# A nanobody against a MerR family regulator

A tryptophan in a loop near the start of the target chain is the landmark of this binding site. The target is a MerR family transcriptional regulator from Actinomycetes, possibly just one domain of it, and the binder is a nanobody.

Target: MPDKVSTPGERSPWEDRSIPFYTIGQVSELLGLTPAALRRMEAEDVVAPERSEGGQRRYSRDEVELLRQAKELADEGITLPGVRKVLELRRQVDRLEDEIAMLREEQSETDT

Starting nanobody: QVQLQESGGGLVQAGGSLRLSCAASERSLSEYDVGWFRQAPGREREFLAQISFSGTYTYYAESVKDRTTISRDNAKNTVYLEMNNLNADDTGIYFCAARRVVIRTPGEKDEYWGQGTQVTVSS

A model of the two together, with the target as the first chain:
Amino acid sequence: MPDKVSTPGERSPWEDRSIPFYTIGQVSELLGLTPAALRRMEAEDVVAPERSEGGQRRYSRDEVELLRQAKELADEGITLPGVRKVLELRRQVDRLEDEIAMLREEQSETDT
Amino acid sequence: QVQLQESGGGLVQAGGSLRLSCAASERSLSEYDVGWFRQAPGREREFLAQISFSGTYTYYAESVKDRTTISRDNAKNTVYLEMNNLNADDTGIYFCAARRVVIRTPGEKDEYWGQGTQVTVSS
Repeated sequence: MPDKVSTPGERSPWEDRSIPFYTIGQVSELLGLTPAALRRMEAEDVVAPERSEGGQRRYSRDEVELLRQAKELADEGITLPGVRKVLELRRQVDRLEDEIAMLREEQSETDT
Repeated sequence: QVQLQESGGGLVQAGGSLRLSCAASERSLSEYDVGWFRQAPGREREFLAQISFSGTYTYYAESVKDRTTISRDNAKNTVYLEMNNLNADDTGIYFCAARRVVIRTPGEKDEYWGQGTQVTVSS
């Protein structure tokens, strides 16, 4: 019977999109990328998946989404260094949008 | 677009076992991770287990991992939860949820929930 995976005292992969869960084979199937393409994206720092105790790469849901976006950009003809830069900028936009939303909530509470 | 229906709940004796089913209609679950959750009266909904879209990987909450098994049967478009050695703390409403791993359309709903099935454990 294979060992069941759990993390005592921590949130599950369902609750936390950053927890490594998917194998390289699963990501390859989901995105239609070869394992070689996935390794190239890792070498270009598009993602940095953790390794299991057996040395197998494990990707989080967030990393799968990054890889999906990377594939989309590469299919448009953008080089992997360019893909990395676009993804970094998208993360910055997301952080700024979150900050704006928080500031608007504070302003709403203050102005009432 | 994905409709989930839980079944297999009801009254169970303490120390007994349950086998819940989560059947999907209108769309195959083959692109979805599926999770099982429960909610006891007066408590927040609790994660129990999840199974990857391929069925190759499972993850369990530590509190139940030694007596719980999640599985899927793609031919029947159904995911199962088996739990043994039930006690009163297992009483509650059990829900399944399906979540798409890859979002194909911006703004599209990527997570669907069943309505739940009641499990009551008597001593």

All structures and changes in binding here come from computation, not experiment. Numbering runs sequentially along each chain, without an antibody scheme. Each variant is built on and compared with the template, the best design so far. Replaced residues belong to the binder, and the residues they contact belong to the target.

## Around target Tyr22 and Gln26

What happens with Asp33 to Ser and Ser54 to Thr? In CDR1, Asp33 lies against target Tyr22 and hydrogen-bonds to it; in CDR2, Ser54 hydrogen-bonds to Gln26.

Prediction: computed binding goes down sharply, and no reliable complex emerges. The shorter serine may fail to reach Tyr22, though threonine's extra methyl could also interfere.

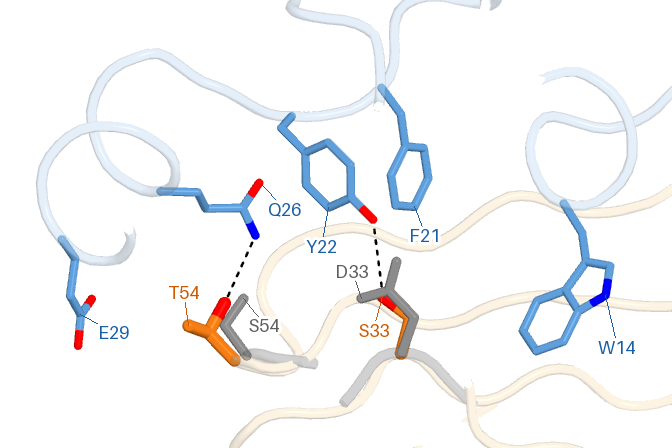
Asp33 to Ser and Ser54 to Thr near Tyr22 and Gln26, with old side chains gray, new ones orange and target residues blue. Throughout, dashed lines are the polar contacts of just the one model drawn; the text follows the consensus of the predictions, so the two can differ.

What about Asp33 to Met with Thr58 to Ile? Asp33 bonds to target Tyr22, while Thr58 in CDR2 only grazes Val5 and Phe21.

Prediction: the pair is strongly deleterious, leaving the binder's placement uncertain. Both variants lacking Asp33 fare badly, suggesting that its carboxylate matters, although neither isolates it.

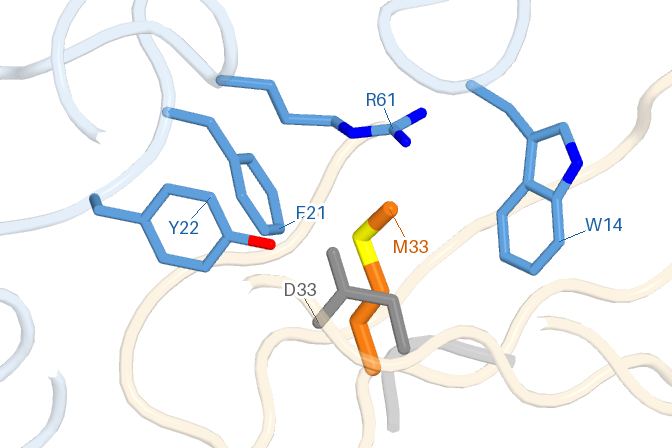
Asp33 to Met near target Trp14, Phe21 and Tyr22.

How do Phe53 to Tyr and Arg99 to Lys fare? Phe53 in CDR2 rests on target Tyr22, Gln26 and Leu30. Arg99 in CDR3 hydrogen-bonds to the Trp14 backbone and packs against Trp14 and the like-charged Arg61.

Prediction: they destabilize the complex. Both are conservative replacements, but without a trustworthy structure the cause remains open.

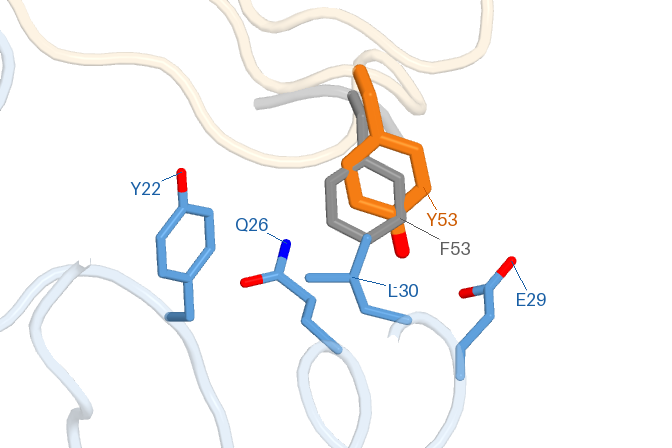
Phe53 to Tyr beside target Tyr22, Gln26 and Leu30.

## The target's N-terminal loop and Phe21

What follows from Tyr59 to Leu and Arg100 to Thr? Tyr59 in CDR2 covers target Val5, Ser6, Thr7, Ser12 and Pro13, hydrogen-bonding to Thr7. The backbone of Arg100 in CDR3 bonds to Arg61.

Prediction: computed binding falls. Leu59 packs only against Phe21, Thr100 hardly reaches Arg61, and binder Gln50 loses its bond to Trp14. Leucine probably cannot span the loop as a broad ring with a hydroxyl does.

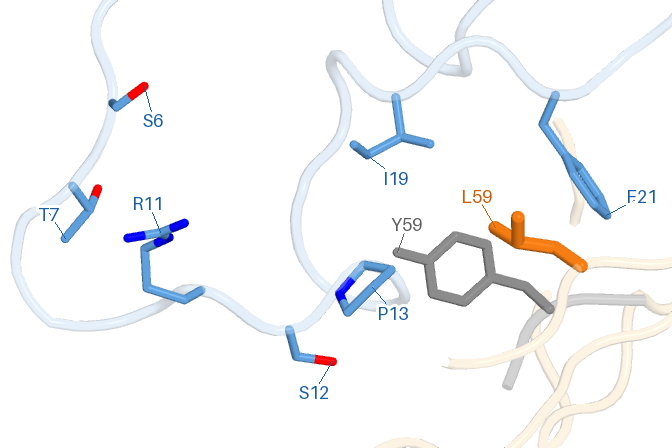
Tyr59 to Leu among target Thr7, Ser12, Pro13 and Phe21.

What is the effect of Tyr57 to Trp with Arg100 to Asp? Tyr57 in CDR2 contacts target Phe21, Thr23 and Arg58; Arg100 bonds to Arg61 through its backbone.

Prediction: the pair is neutral. Trp57 trades Thr23 for Val5, and Asp100 only brushes Arg61, so the opposite charges form no salt bridge. Binder Glu111 gains contact with Trp14 while N-terminal contacts loosen, so gains and losses may cancel.

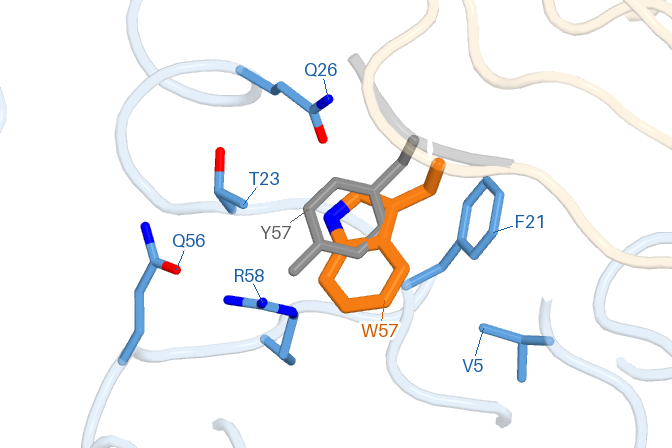
Tyr57 to Trp near target Val5, Phe21, Thr23 and Arg58.

## The helical surface around target Leu30

How does the complex respond to Gly35 to Ile and Val102 to Asp? Gly35 in CDR1 sits at the edge of contact with target Trp14, and Val102 in CDR3 leans on Leu30 and Arg68.

Prediction: it is greatly destabilized, with no dependable binding arrangement. Isoleucine may crowd Trp14, and a carboxylate may be costly against Leu30 despite the nearby arginine.

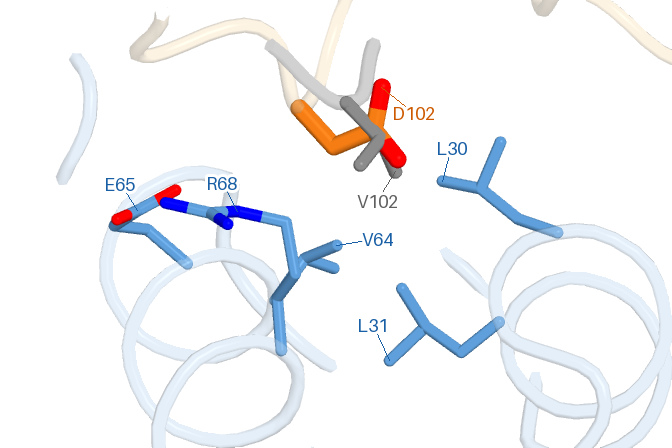
Val102 to Asp near target Leu30, Leu31 and Arg68.

What comes of Ser54 to Asp and Val102 to Thr? Ser54 bonds to target Gln26, and Val102 touches Leu30 and Arg68.

Prediction: computed binding hardly changes. Asp54 keeps the Gln26 bond, though it approaches the like-charged Glu29. Thr102 retains Arg68 but leaves Leu30. Being uncharged and shaped like valine may make threonine easier to accommodate than aspartate.

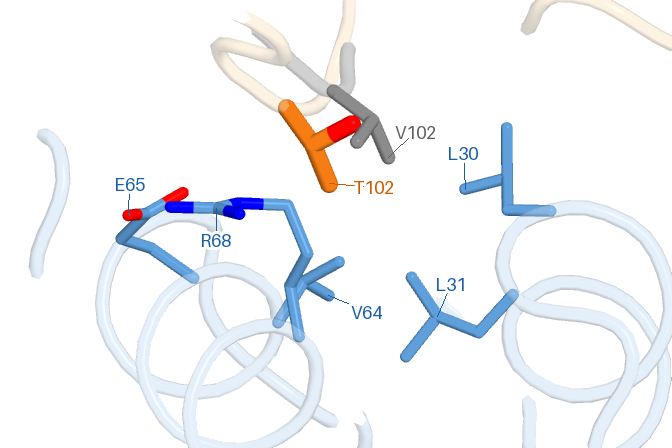
Val102 to Thr beside target Leu30, Leu31 and Arg68.

Where do Phe53 to Arg and Tyr57 to His lead? Phe53 lies across target Tyr22, Gln26 and Leu30, and Tyr57 across Phe21, Thr23 and Arg58.

Prediction: the combination is deleterious. The binder shifts, and Arg53 keeps only Leu30. His57 touches Thr23 and bonds to Gln26, while binder Ser54 loses its own Gln26 bond. Reduced packing on the target's Phe21 and Tyr22 may contribute.

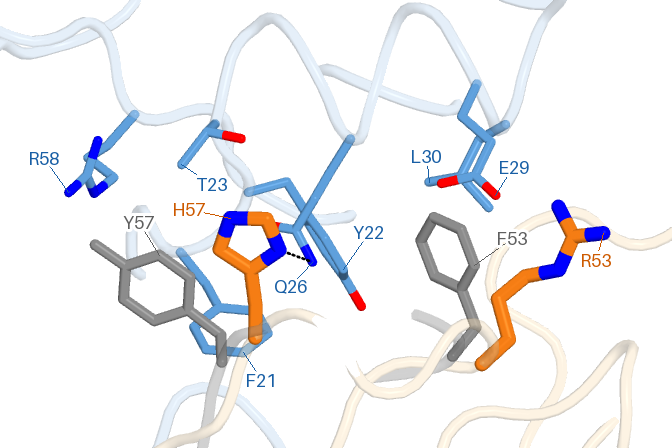
Tyr57 to His and Phe53 to Arg near target Phe21, Tyr22, Gln26 and Leu30.

What if Phe53 to Arg comes with Val101 to Ile? Phe53 and CDR3's Val101 both contact target Tyr22 and Leu30, and Phe53 also meets Gln26.

Prediction: computed binding drops, and the complex cannot be placed with confidence. A long, charged side chain may suit this largely nonpolar patch poorly, but isoleucine's added bulk could share the blame.

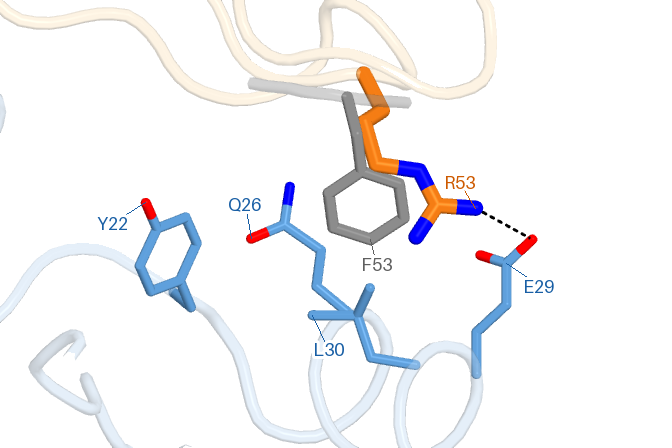
Phe53 to Arg facing target Tyr22, Gln26, Glu29 and Leu30.

## Between target Trp14 and Arg61

What do Gln50 to Met and Arg100 to Val do? Gln50 in CDR2 packs against target Trp14 and Phe21 and bonds to the Trp14 backbone. Arg100's backbone bonds to Arg61.

Prediction: they stabilize the complex, and this variant becomes the template. Met50 gives up the hydrogen bond but nestles among Pro13, Trp14 and Phe21, rings that plausibly suit a flexible, nonpolar side chain. Val100 keeps the backbone bond while removing a positive charge near Arg61. Binder Val101 gains a backbone bond to Arg61 and binder Glu111 reaches Trp14, although binder Ser54 releases Gln26. Either replacement could account for the gain.

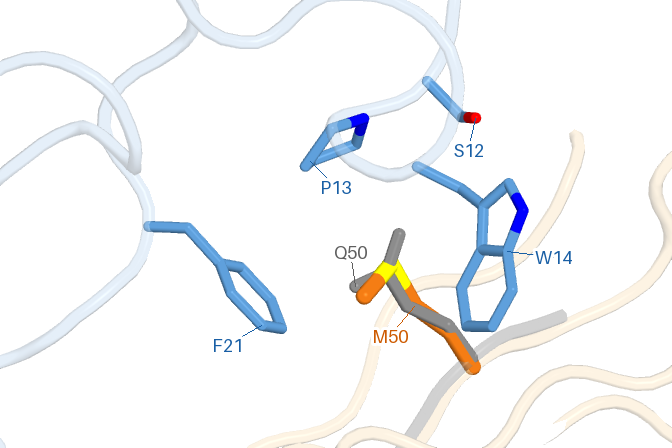
Gln50 to Met among target Pro13, Trp14 and Phe21.

How does this template take Tyr59 to Val and Val101 to Met? Tyr59 spreads over the target's N-terminal loop and Phe21, bonding to Thr7. Val101 touches Tyr22 and Leu30, with its backbone bonded to Arg61.

Prediction: computed binding goes down steeply. Val59 loses Thr7 and Ser12. Met101 extends its packing to Arg61 and Val64 but forfeits the backbone bond. The extra packing apparently cannot repay these losses.

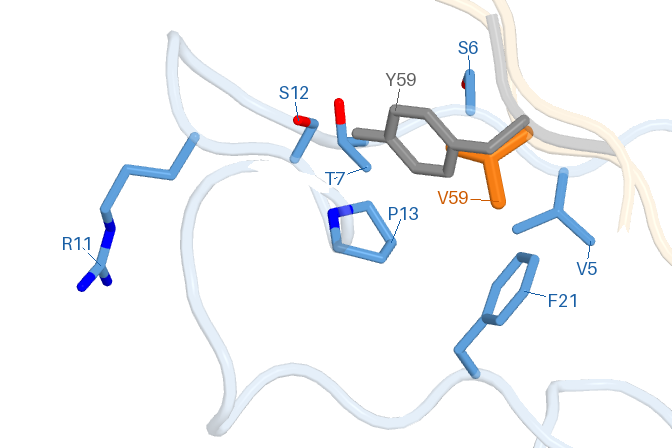
Tyr59 to Val near target Thr7, Ser12, Pro13 and Phe21.

What results from Arg99 to Phe with Val101 to Tyr? Arg99 bonds to the target's Trp14 backbone beside Arg61; Val101 meets Tyr22, Leu30 and Arg61.

Prediction: the pair is severely deleterious. Phe99 touches Trp14 but cannot supply the hydrogen bond, and Tyr101 leaves Tyr22 for Val64 and the Glu65 backbone. The binder moves, pulling its framework residues Phe37 and Phe47 off Trp14. Two rings may be too bulky here.

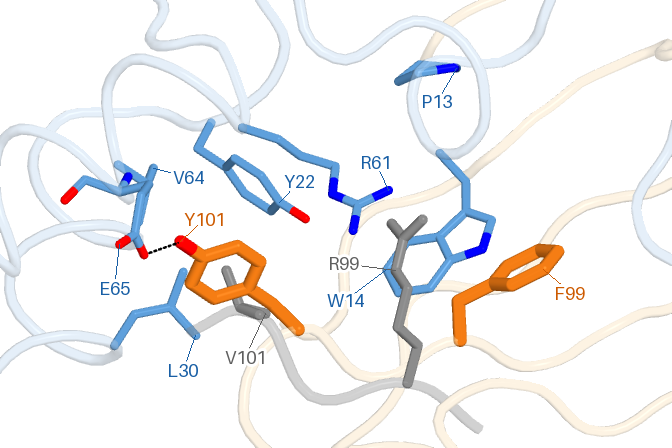
Arg99 to Phe and Val101 to Tyr near target Trp14, Tyr22, Arg61 and Val64.

## The target's aromatic residues and their neighbors

What changes with Phe53 to Trp and Glu108 to Asp? Phe53 contacts target Tyr22, Gln26 and Leu30, whereas Glu108 in CDR3 has no consistent partner.

Prediction: the complex is destabilized. Trp53 keeps Gln26 and Leu30 but exchanges Tyr22 for Glu29. Since Asp108 also lacks a steady contact, a poor fit of the larger ring is the likelier cause.

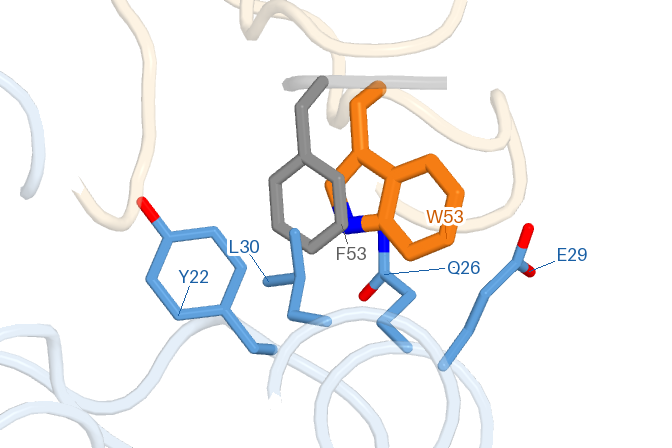
Phe53 to Trp beside target Tyr22, Gln26, Glu29 and Leu30.

How do Asp33 to Ser and Val101 to Phe work together? Both original residues touch target Tyr22, Asp33 with a hydrogen bond; Val101 also meets Leu30 and Arg61.

Prediction: they are highly deleterious, and no credible docking results. Losing a hydrogen bond and adding bulk may disturb Tyr22 from two sides.

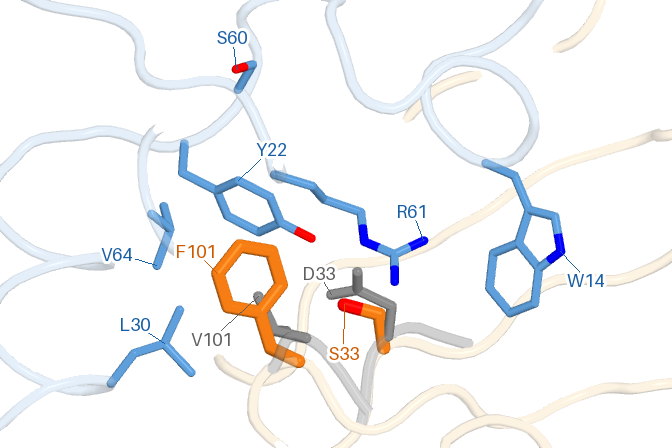
Asp33 to Ser and Val101 to Phe around target Trp14, Tyr22 and Leu30.

What about Gly35 to Ser and Arg99 to Asn? Gly35 just skims target Trp14, while Arg99 bonds to that residue's backbone and lies against Arg61.

Prediction: computed binding falls a long way, with no well-defined complex. Even serine may crowd Trp14, or asparagine may be too short to reach its backbone.

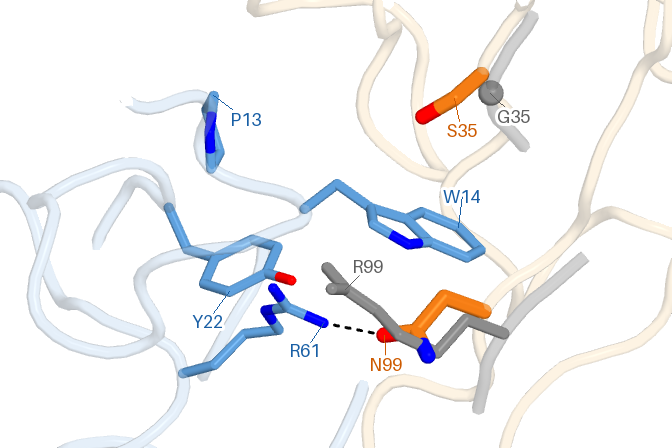
Gly35 to Ser and Arg99 to Asn near target Trp14 and Arg61.

What does Tyr57 to Gln do alone? In the current template, Tyr57 packs only against target Thr23.

Prediction: the replacement is beneficial and joins the template. Gln57 keeps Thr23, packs against Phe21 and hydrogen-bonds to the Phe21 backbone, while binder Ser54 regains Gln26. The gain belongs to this one replacement, probably because a flexible amide reaches a backbone group that the ring did not engage.

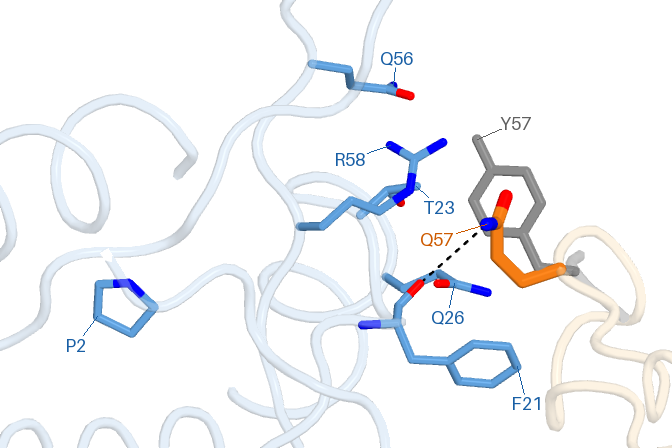
Tyr57 to Gln beside target Phe21, Thr23 and Gln26.

What follows from Phe53 to Pro and Arg99 to Gln? Phe53 covers target Tyr22, Gln26 and Leu30; Arg99 bonds to the Trp14 backbone while sitting close to the positive Arg61.

Prediction: computed binding goes up, and both replacements are kept. Gln99 preserves the Trp14 contacts and hydrogen-bonds to Arg61, plausibly turning repulsion into attraction. Lysine would retain the charge, asparagine has less reach, and phenylalanine cannot make these bonds. Pro53 scarcely touches the target, but may stiffen CDR2 or make room. Binder Asp33, Ser52 and Val102 gain contacts with Trp14, Tyr22 and Leu31, respectively, while Arg61 loses its bond to binder Val100 and its salt bridge to binder Asp110. The two replacements' contributions cannot be separated.

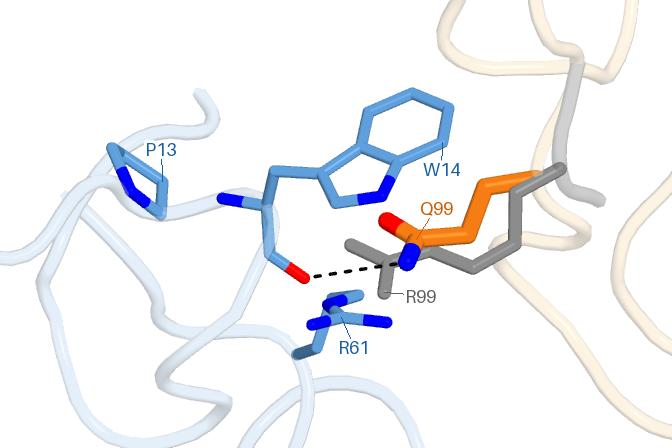
Arg99 to Gln near target Pro13, Trp14 and Arg61.

## The whole interface

The best design carries Met50, Pro53, Gln57, Gln99 and Val100. It is predicted to bind far better than the starting nanobody, with a confidently modelled interface.

Final nanobody: QVQLQESGGGLVQAGGSLRLSCAASERSLSEYDVGWFRQAPGREREFLAMISPSGTQTYYAESVKDRTTISRDNAKNTVYLEMNNLNADDTGIYFCAAQVVVIRTPGEKDEYWGQGTQVTVSS

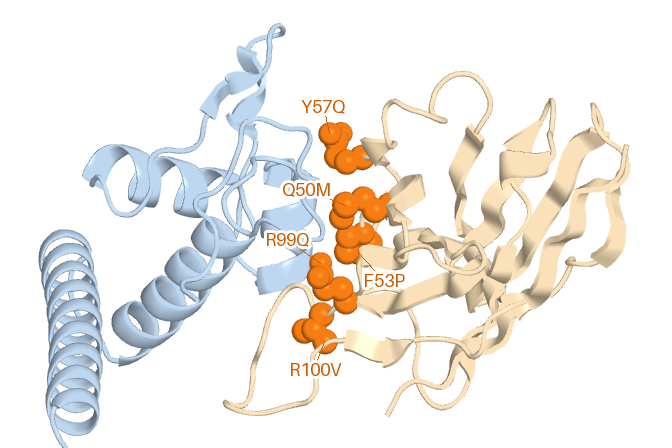
The final complex, target pale blue and binder pale orange, with side chains that differ from the start as orange spheres.

The predictions favor enclosing target Trp14 with binder Phe37, Phe47, Ala97 and a nonpolar Met50, leaving Gly35 small. They favor uncharged amides at binder positions 57 and 99, bonding to the backbones of target Phe21 and Trp14, with Gln99 also engaging Arg61. Around target Tyr22, Gln26 and Leu30, the preferred binder offers Asp33, small hydrogen-bonding residues at 52, 54 and 56, and compact valines at 101 and 102. Binder Tyr59 supplies a broad ring against target Ser12 and Pro13.

Most of the evidence comes from paired replacements, so individual preferences are tentative. Within that limit, the predictions favor avoiding loss of the binder's Asp33, aliphatic residues at 59, larger side chains at 35, 53 or 101, a negative charge at 102, and positive charge close to target Arg61.